User: The target is ORF079, with this sequence: MPEDFKEFSVKVWRTNSNMTQQDVADKLGVTKQSVIRWEKDSTELKGLQLYALAKLFNTEVDYIKAKKI

The starting nanobody, numbered sequentially along its chain, is: QVQLQESGGGLVQAGGSLRLSCAASGSISSRNIMGWYRQAPGKQRELLASILGPGLTSYADSVKDRFTISRDNAKNTVYLQINSLKPEDTAVYYCNSARRRFGVVIDNYWGQGTQVTVSS

The two are predicted to dock like this:
Amino acid sequence: MPEDFKEFSVKVWRTNSNMTQQDVADKLGVTKQSVIRWEKDSTELKGLQLYALAKLFNTEVDYIKAKKI
Amino acid sequence: QVQLQESGGGLVQAGGSLRLSCAASGSISSRNIMGWYRQAPGKQRELLASILGPGLTSYADSVKDRFTISRDNAKNTVYLQINSLKPEDTAVYYCNSARRRFGVVIDNYWGQGTQVTVSS
């Protein structure tokens, strides 16, 4: 039921927010290659980066596809 | 706190269409996921479609080519367009709003349901 919430990838969140990969990289202070890597393999997301993305996208960490969640 | 009311169900012939509405009594946080579920007699309630605040949608594979979820934030209303209906779609359709935060479901609201009956 509500426990079946859909997680969405970084790419989905970024494109829905009308941001380029470079835009996300600039906001988080990381390289564009880091954003590309996260979009390709969500197990590359670390805990701090996940929280920063949730803040950037104004959402819950629970809704972002990541390794442990 | 927030009440959800479904409408738009009814009797329809196979192949037909309906638009279901879910009106909320107040504003719902953009962090709530709005969802449509259905339950046929003797079966488990199943998730059909969901929409999250910025317009992110998800669909069950069984319905993704026939059902469309949408929202009108100004009216606090979520819609489910259900096309190409089959007798197997006969069920009570429920609207849900819920938020997941650190693995815990909060702000979980359910409507009373609207009956959809599809005749062959």
């Amino acid at each position: 039921m509500p426990e079946d919430f859909k997680e969405f990838s970084v790419k989905v969140w970024r494109t829905n927010s009308n941001m380029t990969q470079q835009d996300v990289a600039d906001k988080l202070g990381v390289t564009k290659q880091s954003v590309i890597r996260w979009e390709k393999d969500s197990t590359e997301l670390k805990g701090l980066q996940l929280y920063a993305l949730a803040k950037l996208f104004n959402t819950e960490v629970d809704y972002i596809k990541a390794k442990k969640i | 706190q927030v009440q959800l009311q479904e409408s738009g169900g009814g009797l329809v012939q196979a192949g037909g269409s309906l638009r279901l509405s879910c009106a909320a009594s107040g504003s719902i946080s953009s962090r709530n996921i709005m969802g449509w579920y259905r339950q046929a007699p003797g079966k488990q309630r199943e998730l059909l479609a969901s929409i999250l605040g910025p317009g992110l949608t998800s669909y069950a594979d069984s319905v993704k080519d026939r059902f469309t979820i949408s929202r009108d934030n100004a009216k606090n209303t979520v819609y489910l367009q259900i096309n190409s209906l089959k007798p197997e779609d006969t069920a009570v359709y429920y609207c849900n709003s819920a938020r997941r935060r650190f693995g815990v479901v909060i702000d979980n609201y359910w409507g009373q349901g609207t009956q959809v009956t599809v005749s062959s």

Model: All structures and outcomes here are computed predictions of the interface, not measurements.

User: The first round is L56F. In the binder's CDR2, Leu56 rests against the target's Phe8, Val12, Trp13 and Asn16. Would you expect this replacement to loosen the binder's hold?

Model: No, the predicted hold is about the same. Phe56 meets the same residues, so this largely hydrophobic patch seems to accept a ring without rewarding it. The starting design remains the incumbent, the best so far and the basis for the next round.

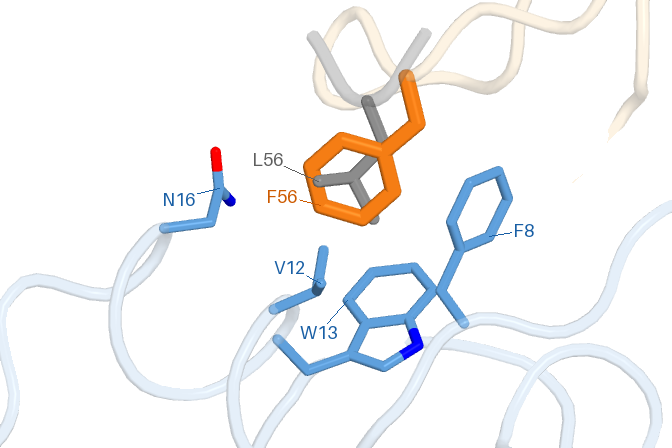
L56F is shown beside target Phe8, Val12, Trp13 and Asn16, with the old side chain gray, the new one orange and the target's residues blue. The close-ups each come from a single predicted structure, whose polar contacts are dashed; a bond that most other predictions lack is treated as absent in the text.

User: Next is R31S/L56V, again replacing the leucine on that patch. In CDR1, Arg31 hydrogen-bonds to target Asn58, lies against Thr59, forms a salt bridge with Glu60 and makes a backbone hydrogen bond to Tyr63. Is predicted affinity left intact?

Model: No, it drops, and the pair is discarded. No reliable binding pose emerges. Shortening two contacting side chains may remove too much support, but their effects cannot be separated.

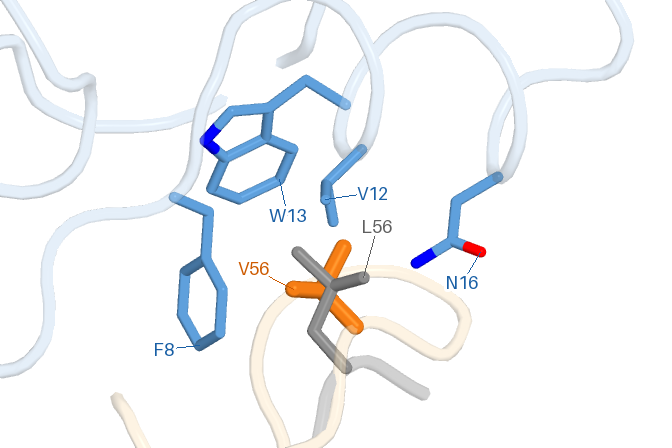
L56V is shown with target Phe8, Val12, Trp13 and Asn16.

User: S30I changes a CDR1 serine that only grazes target Asn58. Quick check: gain, loss, or wash?

Model: A predicted wash, so the incumbent stays. Ile30 also just brushes Asn58, and probably lies too near the edge to bury its extra hydrophobic surface.

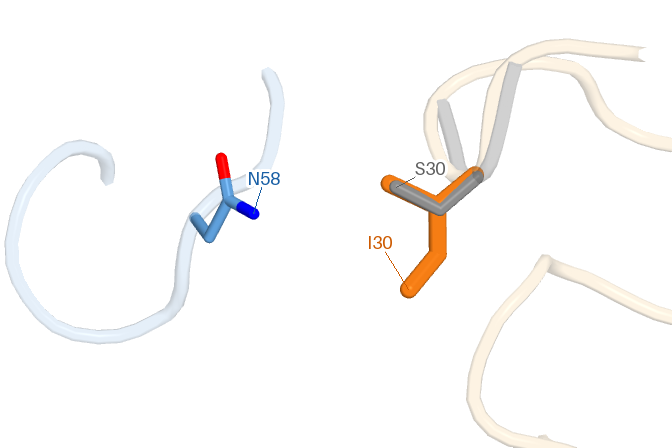
S30I appears next to target Asn58.

User: In G53R/G103R, CDR2's Gly53 starts with no consistent contact, while CDR3's Gly103 makes a backbone hydrogen bond to target Asp62. Does the pair improve recognition?

Model: Yes, modelled recognition improves, and this becomes the incumbent. Arg53 lies against target Trp13 and hydrogen-bonds to the backbones of Phe57 and Asn58. Arg103 keeps the bond to target Asp62 and adds one to the backbone of Ile69. The binder's Trp110 also reaches target Met1. Long hydrogen-bond donors plausibly span gaps that glycine leaves empty, though neither replacement can be credited alone.

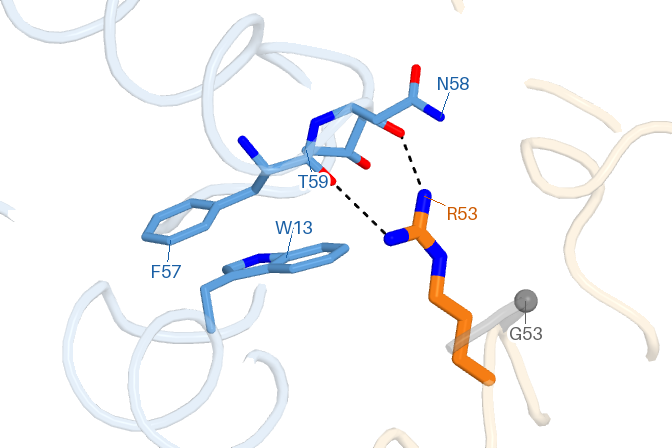
G53R is shown among target Trp13, Phe57, Asn58 and Thr59.

User: R31N replaces the arginine touching target Asn58, Thr59, Glu60 and Tyr63. Suppose I say it would impair recognition. True?

Model: Not true; predicted recognition stays steady, and the incumbent stands. Asn31 loses the hydrogen bond to target Asn58 and the salt bridge, yet still touches Thr59 and Glu60 and keeps its backbone bond to Tyr63. The charge here appears dispensable.

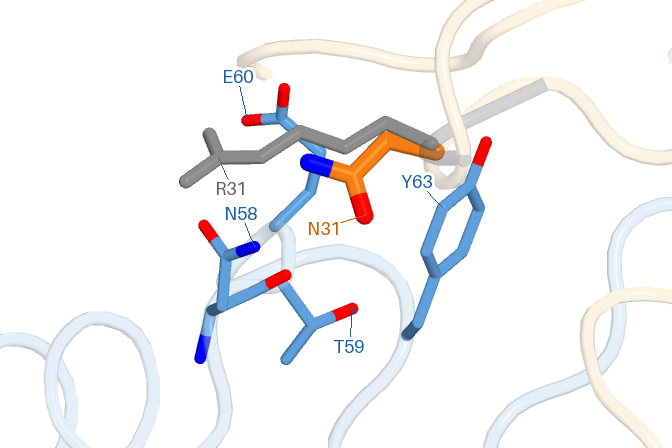
R31N appears with target Asn58, Thr59, Glu60 and Tyr63.

User: Now P54F/R101S. The binder's Pro54 makes a backbone hydrogen bond to target Asn16, and its Arg101 forms a salt bridge with target Glu60. Would you expect a looser hold?

Model: Yes, the modelled hold loosens, so neither is kept. Phe54 hardly reaches target Asn16, Ser101 offers Glu60 a hydrogen bond in place of the salt bridge, and binder Arg53 loses target Trp13 and Phe57. Removing the proline may unsettle CDR2, although either replacement could be responsible.

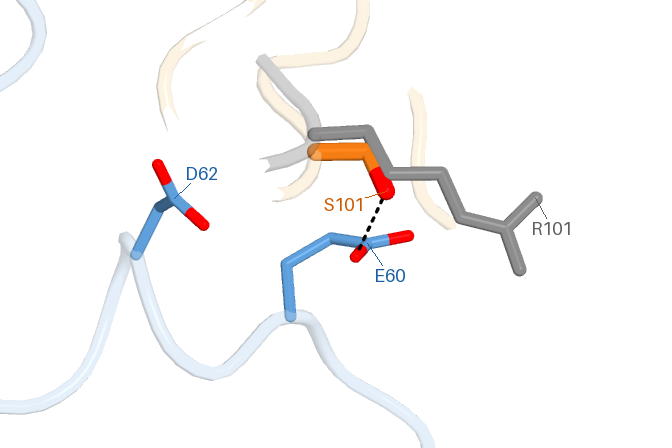
R101S is shown near target Glu60 and Asp62.

User: R101D reverses the charge of that same partner of target Glu60. Does it leave affinity intact?

Model: No, predicted affinity drops, and the arginine stays. Asp101 puts a negative charge close to the target's negative Glu60, making repulsion the likely cause.

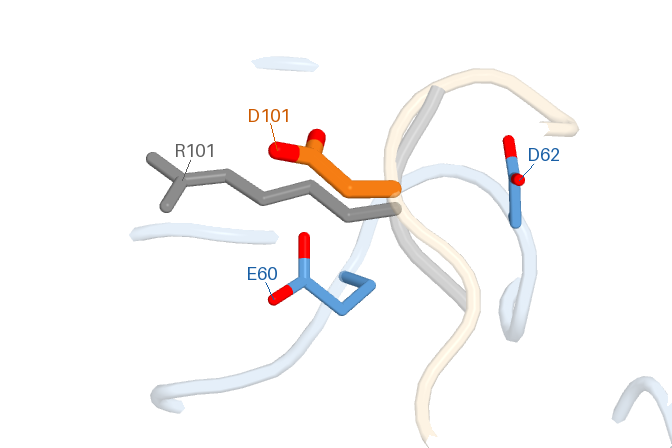
R101D is shown near target Glu60 and Asp62.

User: S58A trims a CDR2 serine that sits against target Lys6. Gain, loss, or wash?

Model: A wash in the predictions, leaving the incumbent in place. Ala58 still touches Lys6, which suggests the hydroxyl adds little in this design.

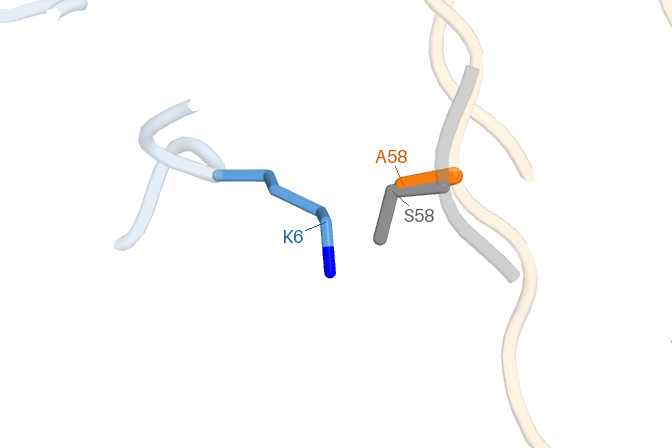
S58A appears beside target Lys6.

User: S58V puts a branched side chain at that same contact with target Lys6. Does it confer better recognition?

Model: No, computed recognition worsens, and serine stays. The binder shifts: Val58 now meets target Phe8, Trp13 and Asn16, while binder Arg31 loses contacts with target Asn58, Thr59 and Glu60. A larger, greasier side chain may be drawn toward the aromatic patch at CDR1's expense.

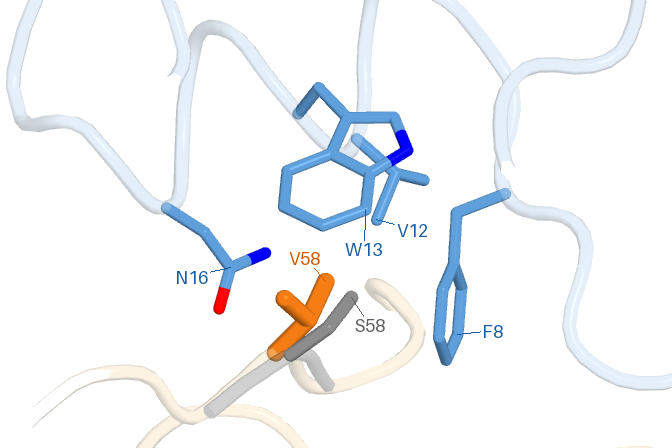
S58V is shown with target Phe8, Val12, Trp13 and Asn16, the old binder laid onto the new pose.

User: N96L/R99I alters CDR3, where Asn96 skims target Pro2 and Arg99 forms a salt bridge with target Glu60. My guess is that it impairs recognition. True?

Model: True, predicted recognition suffers greatly, and the pair is dropped. The binder cannot be placed reliably, so its new contacts are unknown. Losing the salt bridge is a plausible cause, but N96L may contribute.

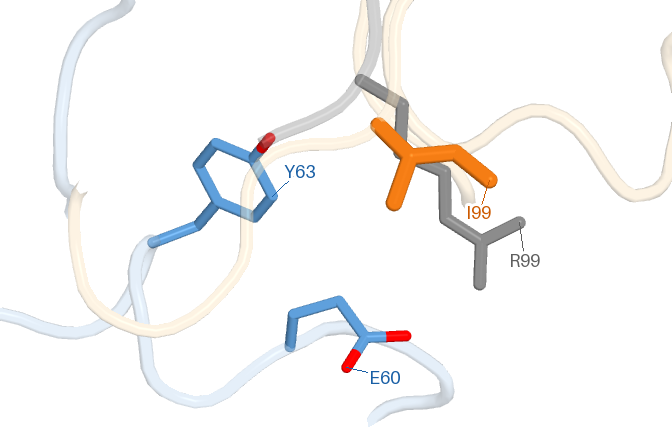
R99I appears with target Glu60 and Tyr63.

User: In L56T/T57F, the binder's Leu56 starts against target Phe8, Trp13 and Asn16, and its Thr57 just brushes Phe8. Should the hold loosen?

Model: Yes, the predicted hold is far weaker, and the incumbent stays. Thr56 keeps target Phe8 and Trp13, and Phe57 bonds through its backbone to target Asn16, but the pose moves and binder Arg31 loses contacts. A more polar residue on the hydrophobic patch and a bulky neighbor may together reseat CDR2.

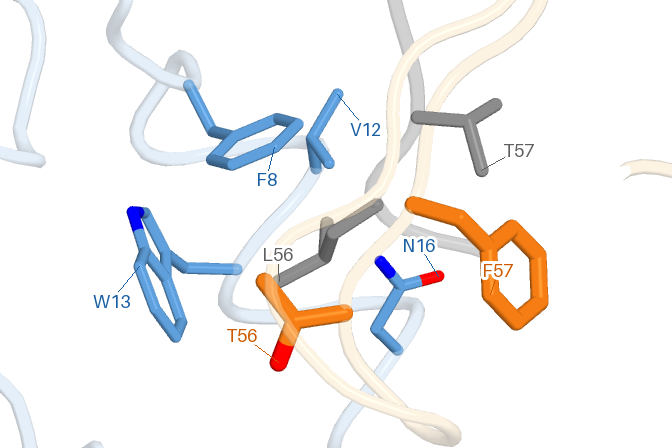
L56T/T57F is shown with target Phe8, Val12, Trp13 and Asn16.

User: R31N/I33F changes both the arginine by target Asn58, Thr59, Glu60 and Tyr63, and the CDR1 isoleucine on target Phe5 and Tyr63. Is affinity preserved?

Model: No, computed affinity falls, so the pair is set aside. Asn31 has no lasting contact, Phe33 keeps only target Tyr63, and binder Asn32 now bonds to target Thr59 and Glu60. Since R31N alone is neutral, the ring at 33 is probably the trouble, by itself or in combination.

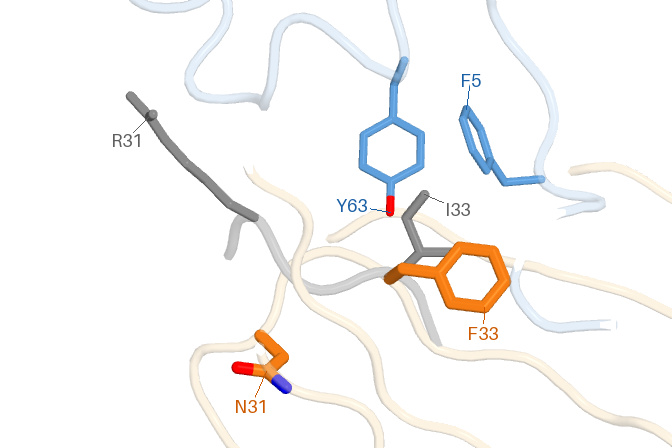
R31N/I33F appears with target Phe5 and Tyr63, the old binder laid onto the new pose.

User: Next is R100K. CDR3's Arg100 forms a salt bridge with target Asp62, hydrogen-bonds to the backbone of Glu3 and uses its own backbone to bond to Tyr63. Gain, loss, or wash?

Model: A modelled wash, so it is not adopted. Lys100 keeps both hydrogen bonds and lies against target Asp62 and Tyr63 without the salt bridge, which therefore seems unnecessary.

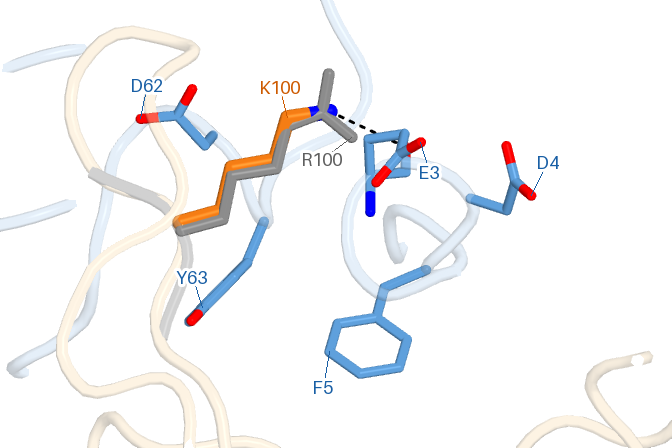
R100K is shown among target Glu3, Asp4, Phe5, Asp62 and Tyr63.

User: R31L puts a hydrophobic residue where arginine meets target Asn58, Thr59, Glu60 and Tyr63. Does recognition improve?

Model: No, predicted recognition is essentially unaffected, and the incumbent holds. Leu31 keeps the contact with target Thr59 and the backbone bond to Tyr63. As with asparagine, these may matter more than arginine's charged tip.

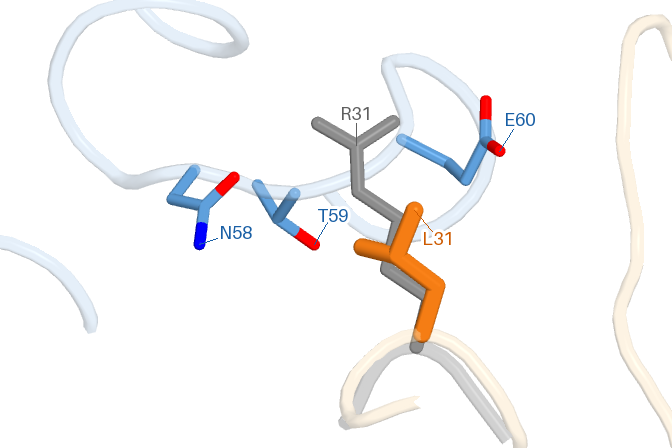
R31L appears beside target Asn58, Thr59 and Glu60.

User: S58L/F102V replaces the serine on target Lys6 and a CDR3 phenylalanine that leans on target Val61 and makes a backbone bond to Asp62. This would impair recognition: true?

Model: True, and severely in the predictions, so neither is kept. Leu58 moves onto target Phe8, Trp13 and Asn16 as the pose shifts and binder Arg31 loses contacts. Val102 keeps the bond to target Asp62 but loses Val61. The resemblance to S58V implicates bulk at 58, and the missing ring may add to the cost.

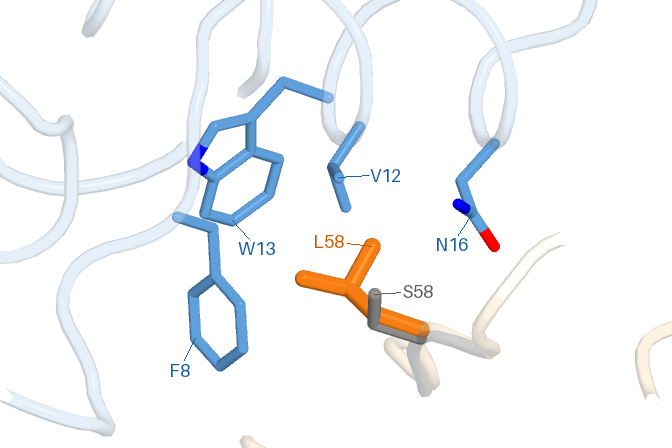
S58L is shown with target Phe8, Val12, Trp13 and Asn16, the old binder laid onto the new pose.

User: I33M/R101I changes the isoleucine on target Phe5 and Tyr63 and the arginine paired with target Glu60. Would you expect it to loosen the hold?

Model: No, the computed hold barely changes, and the incumbent remains. Met33 keeps target Tyr63, while Ile101 only skims Glu60 and Asp62. Unless methionine compensates, the salt bridge from 101 is optional, which fits repulsion as the problem with R101D.

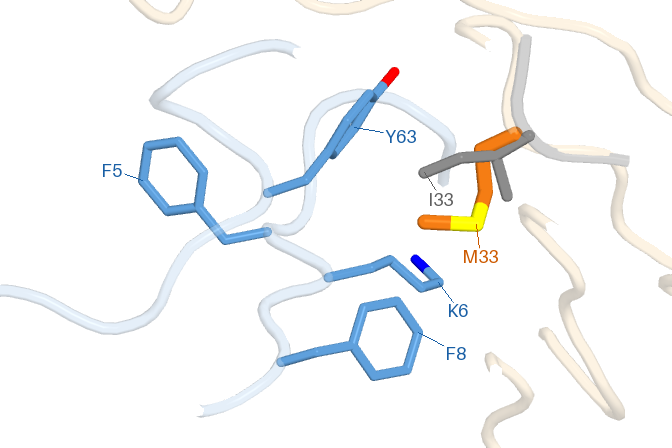
I33M appears with target Phe5, Lys6, Phe8 and Tyr63.

User: R100Y replaces the arginine that pairs with target Asp62 and hydrogen-bonds to Glu3 and Tyr63. Does it leave affinity as it is?

Model: No, predicted affinity actually increases, making this the new incumbent. Tyr100 nestles against target Met1, Lys6, Asp62 and Tyr63, hydrogen-bonds to Met1's backbone and keeps its own backbone bond to Tyr63. Nearby contacts rearrange: binder Leu47 gains target Pro2 and Phe5, while binder Tyr37 loses target Met1. A broad ring tipped with a hydroxyl seems to fill this site better than flexible arginine or lysine.

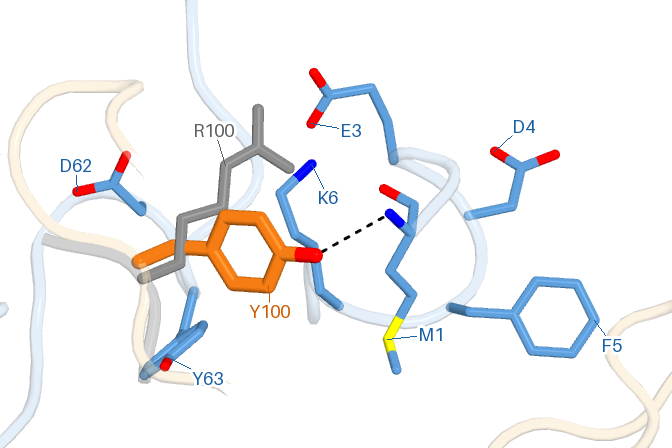
R100Y is shown among target Met1, Glu3, Asp4, Phe5, Lys6, Asp62 and Tyr63.

User: A98Y enlarges a CDR3 alanine that lightly touches target Tyr63. Quick check: gain, loss, or wash?

Model: A large predicted loss, so alanine stays. Tyr98 contacts target Pro2, but binder Ile33 loses target Met1 and Lys6, and binder Leu47 loses Pro2. The added ring probably disturbs how the target's N-terminus sits on the binder.

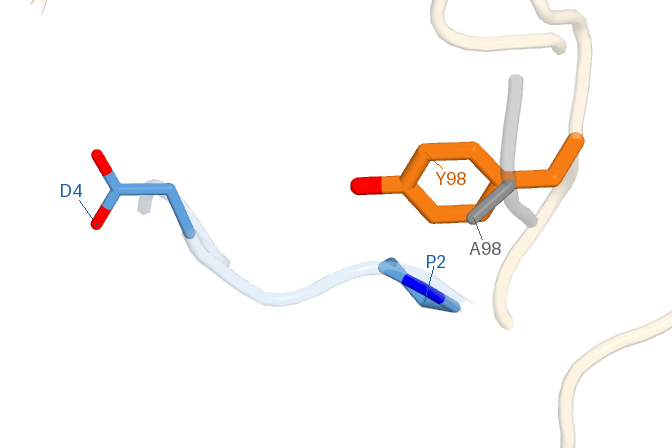
A98Y appears beside target Pro2 and Asp4.

User: L52I reshapes a CDR2 leucine lying against target Phe8, Trp13 and Tyr63. Does it bring improved recognition?

Model: No, modelled recognition is about the same, and leucine stays. Ile52 touches the same aromatic residues, suggesting that either hydrophobic shape fits.

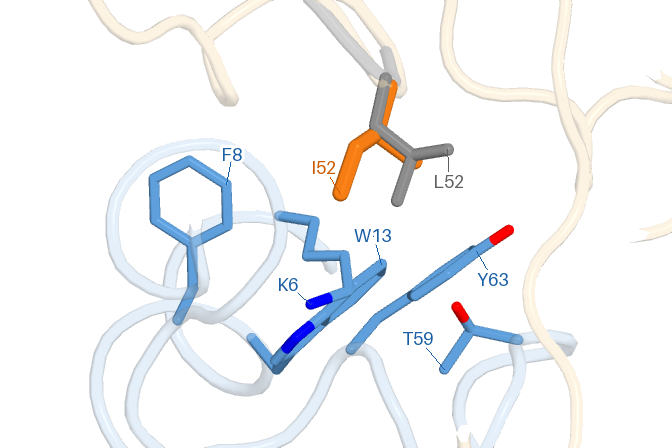
L52I is shown with target Lys6, Phe8, Trp13, Thr59 and Tyr63.

User: Which design comes out best overall?

Model: The incumbent carrying G53R/R100Y/G103R, which is predicted to bind far better than the start and has a confidently modelled interface. Its sequence is: QVQLQESGGGLVQAGGSLRLSCAASGSISSRNIMGWYRQAPGKQRELLASILRPGLTSYADSVKDRFTISRDNAKNTVYLQINSLKPEDTAVYYCNSARYRFRVVIDNYWGQGTQVTVSS

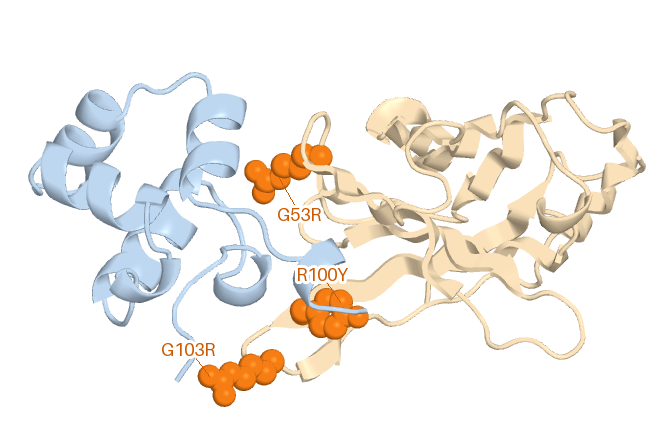
The whole final complex shows the target in pale blue, the binder in pale orange and the side chains that differ from the start as orange spheres.

User: What does this target want from a binder?

Model: The predictions favor hydrophobic side chains at binder positions 52 and 56, covering target Phe8 and Trp13: leucine or isoleucine at 52, leucine or phenylalanine at 56. They favor tyrosine at 100, between the target's N-terminus and its Asp62 and Tyr63, and arginines at 53 and 103, tested only together, reaching the target's backbone. Backbone bonds from binder positions 31, 100, 102 and 103 also engage target Asp62 and Tyr63, while positive charge at 31 and 101 appears optional.

Keeping the binder's Pro54, Arg99 and Phe102 looks prudent, as does avoiding a ring at 33 or a shorter residue at 56, though that evidence comes from paired replacements. More directly, the predictions favor keeping binder positions 58 and 98 small and avoiding a negative charge at 101, beside target Glu60.